# Designing a minibinder for molybdopterin adenylyltransferase

The target is molybdopterin adenylyltransferase from the Terrabacteria group.

Target sequence: MELKISIVTCSDTRDLAQDEAGAALEELIEAQGWTVSSHVVVRDDVSEIGDAIVEAADECHANVVLTCGGTGLSMRDVTPEATRSVCDRDVPGIAEAIRAYSMTKTRRAMLSRAICMQRGHTLVVNFPGSTKAARESWEAIADQLEHAAQMTAGGGHTN

Starting binder: QSKKETKKLAKRIAKKIKKRKKKRGHDEDLEPTIEFDEEKGSFYLKVGSISYKLYYDPKDEEKQ

Backbone model:
């Protein structure tokens, strides 16, 4: 199954040209033979992040939305809250796997507030904002994304 | 999505962003710009502070 993946970078300071982590994720997605459907940079604002997730899922029809940034302990880190505001069902195992893998790289991973949820047929996964940590998050879970998307495509005939 | 369908999507998203920002009291320049990047096969959309890139799938141009 070829995945359509959207990237929502959450940053108060960077635009698309400055989004190194997002660009790295685009390369990783393309290396799998999958499609980047959209890539947006929004401010660390609950409404802007939520709207971007909704657009990626509902307008761009992404199988997966990767958010990038806003998962720490700062008052400006609101990506988990934005994700909860527009998603339906919790998928705790993916976020747990990301943290577990990241703990092998840095104990700071225990401070991550990242979550994973479903919006309809779209899986929304929070990634940390640094390029290194975003690549590591991809390494942790990329091999599960195709199967997850097949499961969410649901009860009809699937090829 | 085809290139044509992706361009329509870019315009629709731009209108939605502009409308939301106006409702939220933003009085900045919200006139959207939409540019096509032939090298990447993407539309680059800017509305105020939001920068958005949409890709079309060349395989969708070839589907029947």
């Amino acid at each position: 199954m070829e995945l359509k993946i959207s990237i929502v970078t959450c940053s108060d300071t960077r635009d698309l040209a400055q989004d190194e982590a997002g660009a790295a994720l685009e390369e990783l997605i393309e290396a799998q033979g999958w499609t980047v459907s959209s890539h947006v940079v929004v401010r660390d604002d609950v409404s802007e992040i939520g709207d971007a997730i909704v657009e990626a899922a509902d307008e761009c029809h992404a199988n997966v939305v990767l958010t990038c940034g806003g998962t720490g302990l700062s008052m400006r880190d609101v990506t988990p809250e934005a994700t909860r505001s527009v998603c339906d069902r919790d998928v705790p195992g993916i976020a747990e796997a990301i943290r577990a893998y990241s703990m092998t790289k840095t104990r700071r991973a225990m401070l991550s507030r990242a979550i994973c949820m479903q919006r309809g047929h779209t899986l929304v996964v929070n990634f940390p904002g640094s390029t290194k940590a975003a690549r590591e998050s991809w390494e942790a879970i990329a091999d599960q994304l195709e199967h997850a998307a097949q499961m969410t495509a649901g009860g009809g005939h699937t090829n | 999505q085809s290139k044509k369908e992706t361009k329509k999507l870019a315009k629709r998203i731009a209108k939605k962003i502009k409308k939301r920002k106006k409702k939220r009291g933003h009085d900045e320049d919200l006139e959207p710009t939409i540019e096509f990047d032939e090298e990447k096969g993407s539309f680059y959309l800017k509305v105020g502070s939001i920068s958005y890139k949409l890709y079309y799938d060349p395989k969708d141009e070839e589907k029947q």

Every structure and binding effect here is a computer prediction, not a measurement.

## Isoleucine 13 to methionine, tyrosine 52 to phenylalanine

Do these two binder mutations favour binding or disfavour it? They are predicted to disfavour it strongly. Met13, in the binder's first helix, gains packing against the target's Glu55. Phe52, in the third strand, still rests on the target's Val40 but lacks the hydroxyl that hydrogen-bonded to that glutamate. Either mutation could be responsible, and the starting design remains the current lead.

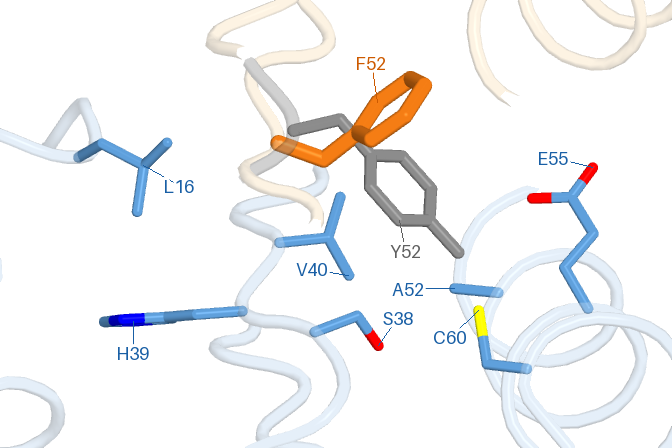
Tyrosine 52 to phenylalanine near the target's Val40 and Glu55, with the old side chain gray, the new one orange and target residues blue. Throughout, dashed lines are the polar contacts of just the one model drawn; the text follows the consensus of the predictions, so the two can differ.

## Isoleucine 50 to lysine, lysine 53 to leucine, leucine 54 to alanine

Would this trio disrupt binding? Yes, severely, the prediction says. All three lie in the third strand, where Lys53 made a salt bridge to the target's Glu26 and a backbone hydrogen bond to its His39, and Leu54 leaned on its Ser38. The variant has no reliable bound structure, so we cannot trace the cause.

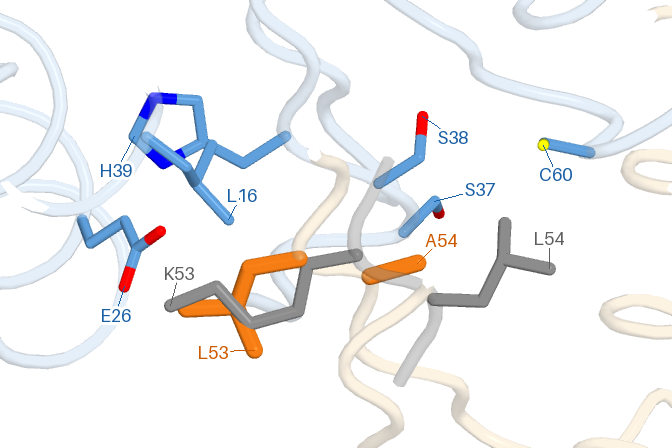
Lysine 53 to leucine and leucine 54 to alanine, with the target's Glu26, Ser38 and His39.

## Leucine 9 to glutamine, leucine 54 to methionine, aspartate 57 to serine

How does this variant stack up against the current lead? Behind it on predicted binding. Gln9 gives up the first helix's packing on the target's Glu59 and Cys60, Met54 trades the target's Ser38 for Cys60, and Ser57, in a loop, makes little contact. The binder's Ser51 also loses its backbone hydrogen bond to the target's Val41, suggesting looser pairing between their strands.

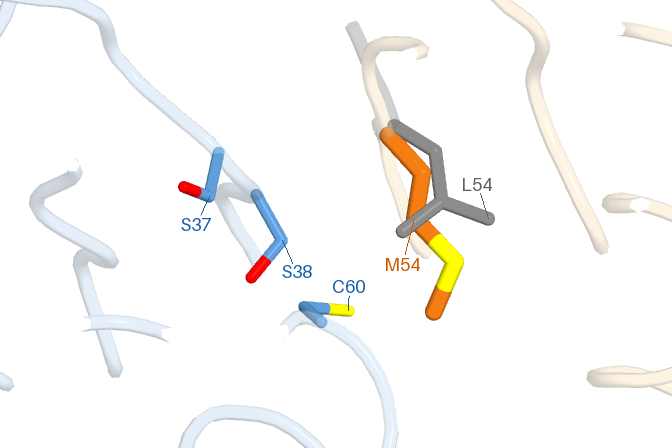
Leucine 54 to methionine beside the target's Ser38 and Cys60.

## Isoleucine 17 to leucine, arginine 20 to methionine, isoleucine 50 to threonine

If we swap these in, does the binder hold on any differently? Yes, it is expected to lose some hold. Positions 17 and 50 make little contact before or after. Arg20, however, formed salt bridges from the first helix to the target's Asp51 and Glu55. Methionine keeps the packing on that aspartate but has no charge, a plausible source of the loss.

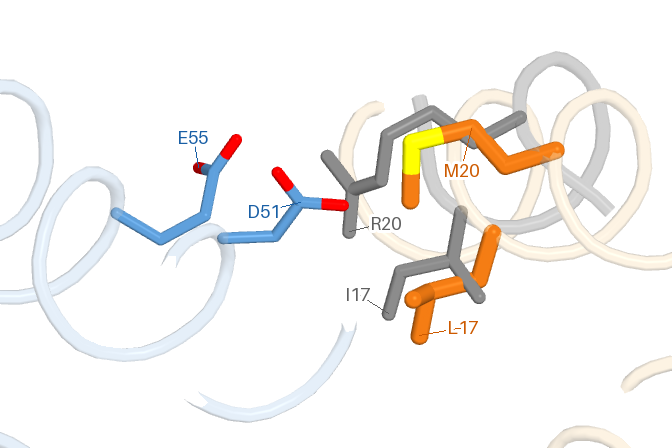
Arginine 20 to methionine and isoleucine 17 to leucine, facing the target's Asp51 and Glu55.

## Arginine 24 to leucine, tyrosine 44 to valine, lysine 59 to leucine

What does this trial do to binding? It weakens predicted binding. The leucines remove the binder's salt bridges from Arg24 to the target's Asp51 and from Lys59 to the target's Glu2. In the second strand, valine seems too short to reach the target's Leu16 as Tyr44 did. Each mutation costs something, so none can be singled out.

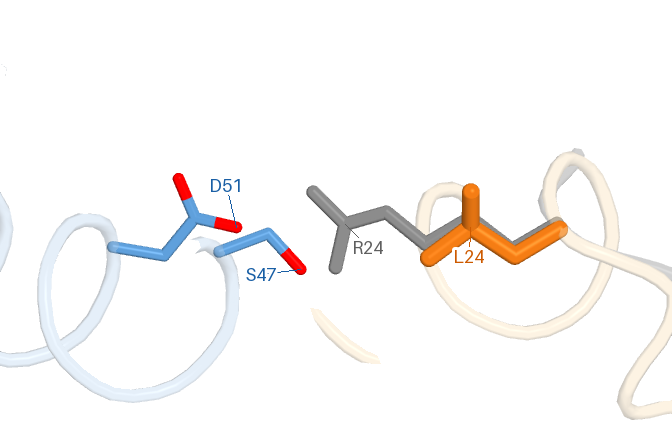
Arginine 24 to leucine near the target's Ser47 and Asp51.

## Arginine 20 to glutamate, serine 49 to tryptophan, tyrosine 55 to lysine

Do these mutations favour binding or disfavour it? The model says they disfavour it. Trp49, in a loop, gains packing on the target's Asp12 and Arg43, and Lys55 pairs with the target's Glu30. But Glu20 abandons arginine's salt bridges, and Lys55 loses tyrosine's contacts with the target's Glu26, Val36 and Ser37. The losses apparently outweigh the gains.

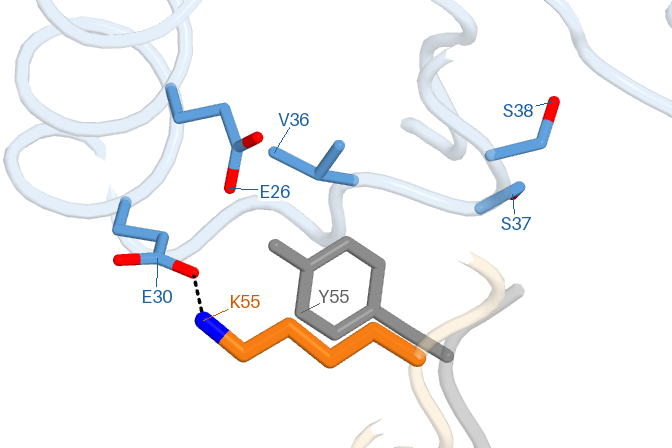
Tyrosine 55 to lysine among the target's Glu26, Glu30, Val36 and Ser37.

## Lysine 53 to asparagine, tyrosine 55 to phenylalanine

Would this pair disrupt binding? No, it enhances predicted binding and becomes the current lead. Both positions let go of the target's Glu26 while keeping their backbone hydrogen bonds to its strand edge. Asn53 now packs on the target's Leu16, Phe55 adds the target's Ser38, and the binder's Ile50 and Tyr52 gain packing too. A snugger strand may be worth more than the polar contacts surrendered.

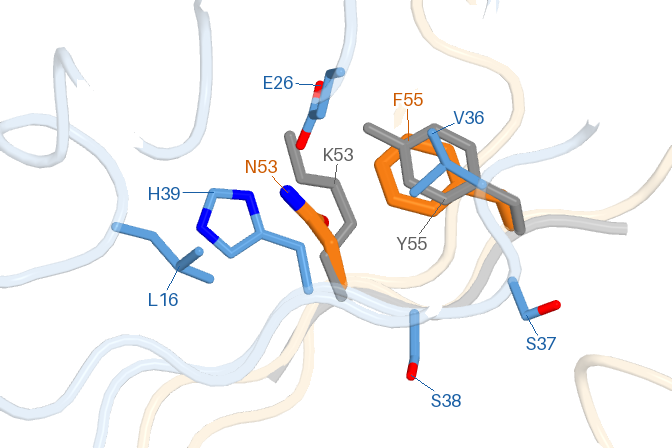
Tyrosine 55 to phenylalanine and lysine 53 to asparagine, with the target's Leu16, Glu26 and Val36 through His39.

## Isoleucine 13 to leucine, tyrosine 44 to tryptophan, aspartate 57 to glutamate

How does this variant compare with the current lead? Its predicted binding is far behind. Leu13 packs on the target's Glu55, Trp44 still meets the target's Leu16, and Glu57 stays peripheral. The binder's Ile50 slips off the target's Val42, but the contacts hardly explain so large a drop.

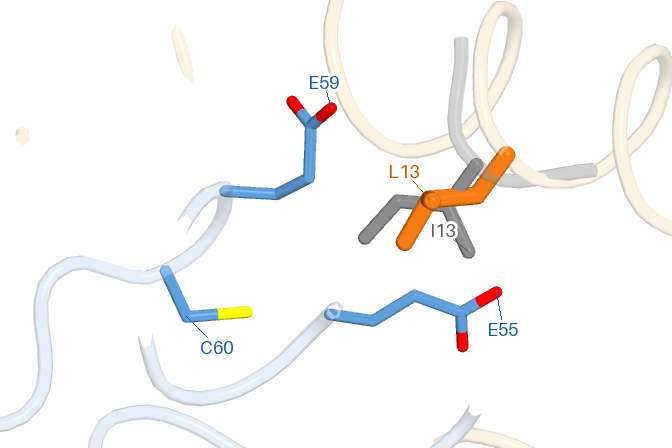
Isoleucine 13 to leucine beside the target's Glu55, Glu59 and Cys60.

## Arginine 24 to glutamate, serine 49 to alanine

With these swapped in, does the binder hold on any differently? Yes, its modelled grip weakens. Ala49 gains a backbone hydrogen bond to the target's Arg43, but Glu24 puts a negative charge beside the target's Asp51. Turning a salt bridge into repulsion is the likelier culprit.

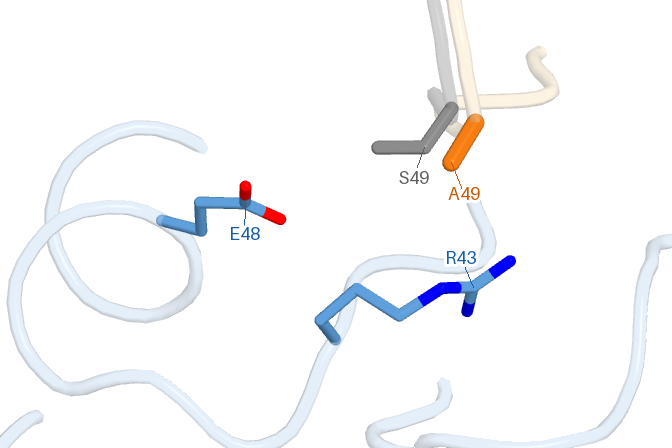
Serine 49 to alanine near the target's Arg43 and Glu48.

## Leucine 9 to isoleucine, lysine 16 to phenylalanine, phenylalanine 55 to tyrosine

What do these mutations do to binding? They are computed to weaken it. Ile9 packs on the target's Glu59 as leucine did, while Phe16 replaces a salt bridge to that residue with packing alone. Tyr55 regains its hydrogen bond to the target's Glu26, yet the binder's Ile50 leaves the target's Val42. The lost charge may matter, though this trial cannot isolate it.

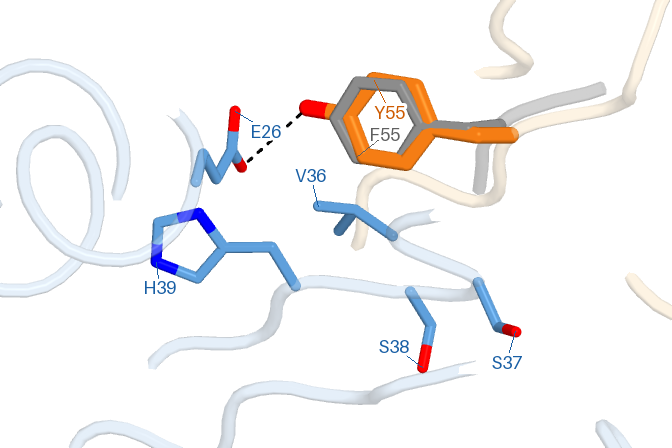
Phenylalanine 55 to tyrosine with the target's Glu26, Val36, Ser37 and Ser38.

## Isoleucine 13 to tyrosine, arginine 20 to asparagine, phenylalanine 55 to asparagine

Does this combination favour binding or disfavour it? It heavily disfavours predicted binding, and no dependable complex emerges. Losing Arg20's salt bridges and Phe55's ring could loosen helix and strand together, while Tyr13 might crowd the interface, but these are only inferences.

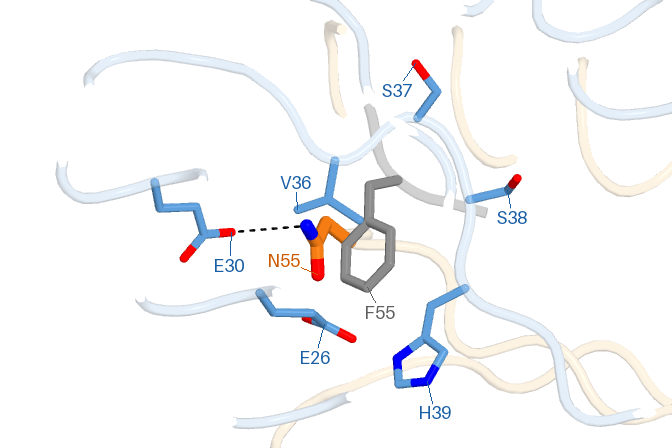
Phenylalanine 55 to asparagine near the target's Val36, Ser37 and Ser38.

## Leucine 9 to arginine, lysine 16 to arginine, tyrosine 52 to tryptophan

Would these larger side chains disrupt binding? No, binding is predicted to improve, and this becomes the current lead. Arg9 adds a hydrogen bond to the backbone of the target's Glu59. Arg16 bridges the target's Glu55 and Glu59, where lysine reached only the latter; arginine's broad charged tip suits neighbouring acids. Trp52 gives up tyrosine's hydrogen bond but extends its packing to the target's Ala52. The three share the credit, despite some packing lost at binder positions 50 and 53.

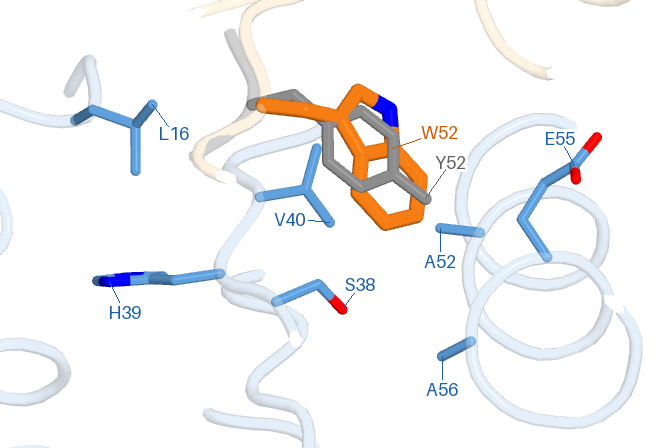
Tyrosine 52 to tryptophan among the target's Ser38, Val40, Ala52 and Glu55.

## Arginine 16 to lysine, serine 51 to glutamate, tryptophan 52 to leucine

Where does this variant stand against the current lead? Far behind on predicted binding. Lys16 loses the target's Glu55, and Leu52 keeps only the target's Val40 from tryptophan's broad footprint. Glu51, in the third strand, makes a backbone hydrogen bond to the target's Val41 but sits near its like-charged Asp15. Any of the three could contribute.

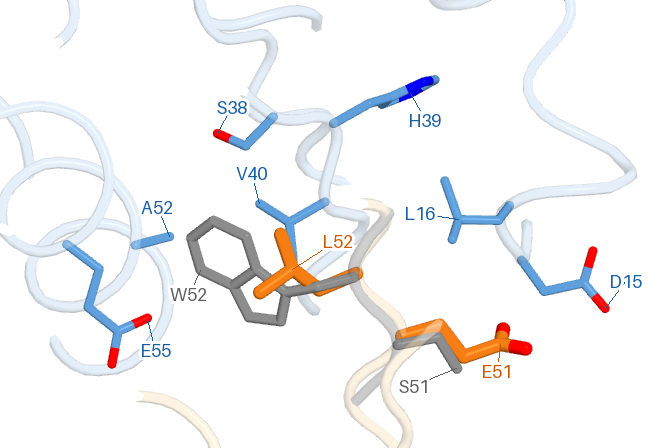
Tryptophan 52 to leucine and serine 51 to glutamate, with the target's Asp15, Leu16, Val40 and Glu55.

## Phenylalanine 43 to valine, serine 51 to glutamate, asparagine 53 to glutamine

If we make these swaps, does the binder hold on any differently? Yes, it is expected to hold better, and this becomes the current lead. Position 43 makes no lasting target contact either way. Glu51 hydrogen-bonds to the backbone at the target's Leu16 and Val41, while the longer Gln53 reaches that leucine. The binder's Ile50 also packs on the target's Val42 and Glu48. Glu51 is evidently tolerable despite the target's Asp15, which shifts suspicion in the previous trial toward Lys16 and Leu52.

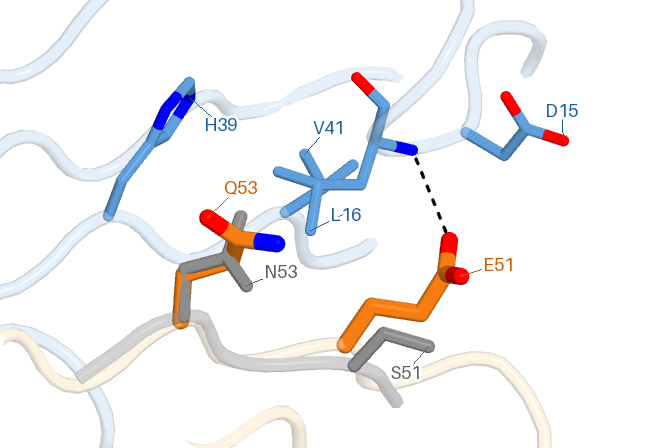
Serine 51 to glutamate and asparagine 53 to glutamine, with the target's Asp15, Leu16, His39 and Val41.

## Arginine 16 to tryptophan, glutamine 53 to tryptophan

What do two tryptophans do to binding? They sharply weaken it in the prediction. Trp16 packs on the target's Asp51 and Glu55 but forfeits arginine's salt bridges, and Trp53 adds packing on the target's His39. The binder shifts position, and its Arg20 loses the target's Glu55. The extra bulk may unseat it.

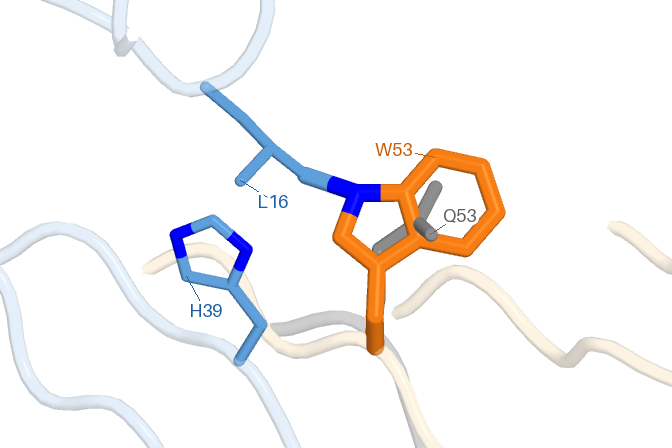
Glutamine 53 to tryptophan beside the target's Leu16 and His39.

## Arginine 12 to lysine, glutamate 51 to alanine

Does this pair favour binding or disfavour it? It is predicted to disfavour it. Lys12 preserves the first helix's salt bridge to the target's Glu59. Ala51 relieves the repulsion from the target's Asp15 but loses both packing and a hydrogen bond at its Leu16, which the binder's Gln53 also leaves. Those contacts seem worth more than the relief.

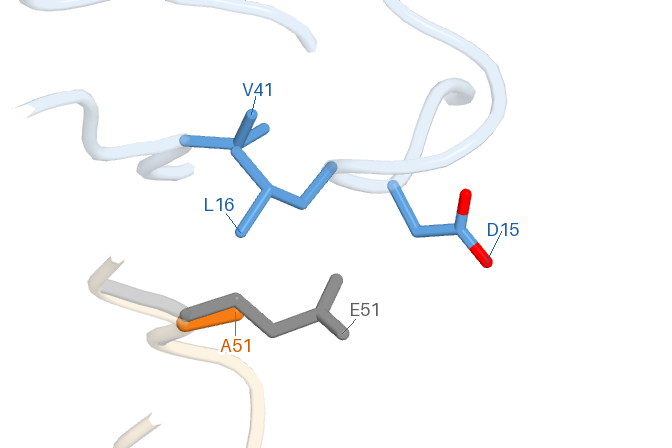
Glutamate 51 to alanine near the target's Asp15, Leu16 and Val41.

## Arginine 16 to glutamate, arginine 20 to methionine, tyrosine 44 to glutamate

Would these mutations disrupt binding? Yes, predicted binding falls steeply. Glu16 confronts the target's Glu55 with like charge, Met20 packs without salt bridges, and Glu44 loses the target's Leu16. The helix probably no longer complements the acidic surface opposite.

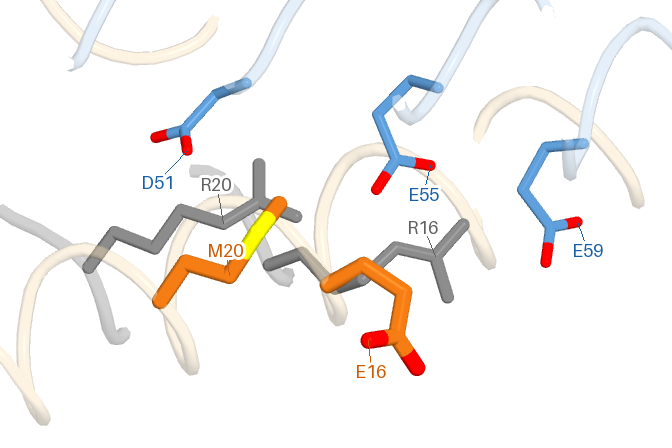
Arginine 20 to methionine and arginine 16 to glutamate, facing the target's Asp51, Glu55 and Glu59.

## Arginine 9 to isoleucine, isoleucine 13 to histidine, arginine 24 to leucine

How does this variant measure up to the current lead? It falls far behind on modelled binding. His13 gains a hydrogen bond to the target's Glu55, but the binder's Arg20 loses its salt bridge there. Ile9 only grazes the target's Glu59, and Leu24 releases the target's Asp51. One hydrogen bond seems poor compensation for these charge pairs.

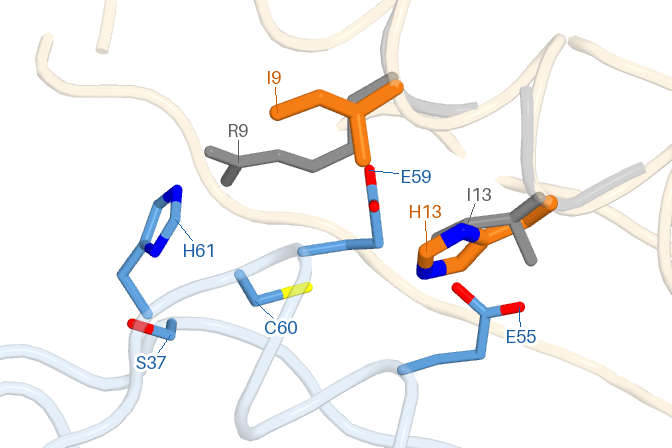
Isoleucine 13 to histidine and arginine 9 to isoleucine, with the target's Glu55, Glu59 and Cys60.

## What the target wants from a binder

The best design is the current lead that introduced Val43, Glu51 and Gln53, retaining Arg9, Arg16, Trp52 and Phe55 from earlier trials. Its predicted binding is far better than the starting design's, and its interface is modelled with confidence.

Final binder: QSKKETKKRAKRIAKRIKKRKKKRGHDEDLEPTIEFDEEKGSVYLKVGSIEWQLFYDPKDEEKQ

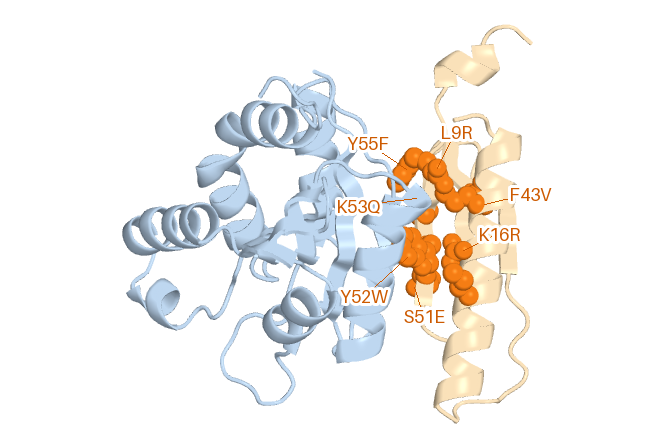
The whole final complex, with the target pale blue, the binder pale orange and side chains that differ from the start as orange spheres.

The predictions favour a positively charged first helix, with arginines at binder positions 9, 12, 16, 20 and 24 facing the target's Asp51, Glu55 and Glu59. Among them sits Ile13; every variant replacing it fares much worse, though always alongside other mutations.

They also favour a third strand whose backbone at positions 51, 53 and 55 pairs with the target's Val41, His39 and Ser37. Here the preferred side chains are a large aromatic Trp52 over the target's Val40 and Ala52, Phe55 against its Val36 through Ser38, and hydrophobic Ile50 on its Val42. Long, polar Glu51 and Gln53 join Tyr44 around the target's Leu16.

The predictions argue against neutral or acidic replacements for the helix's arginines, smaller side chains at binder positions 44, 52 and 55, and added bulk that displaces the binder.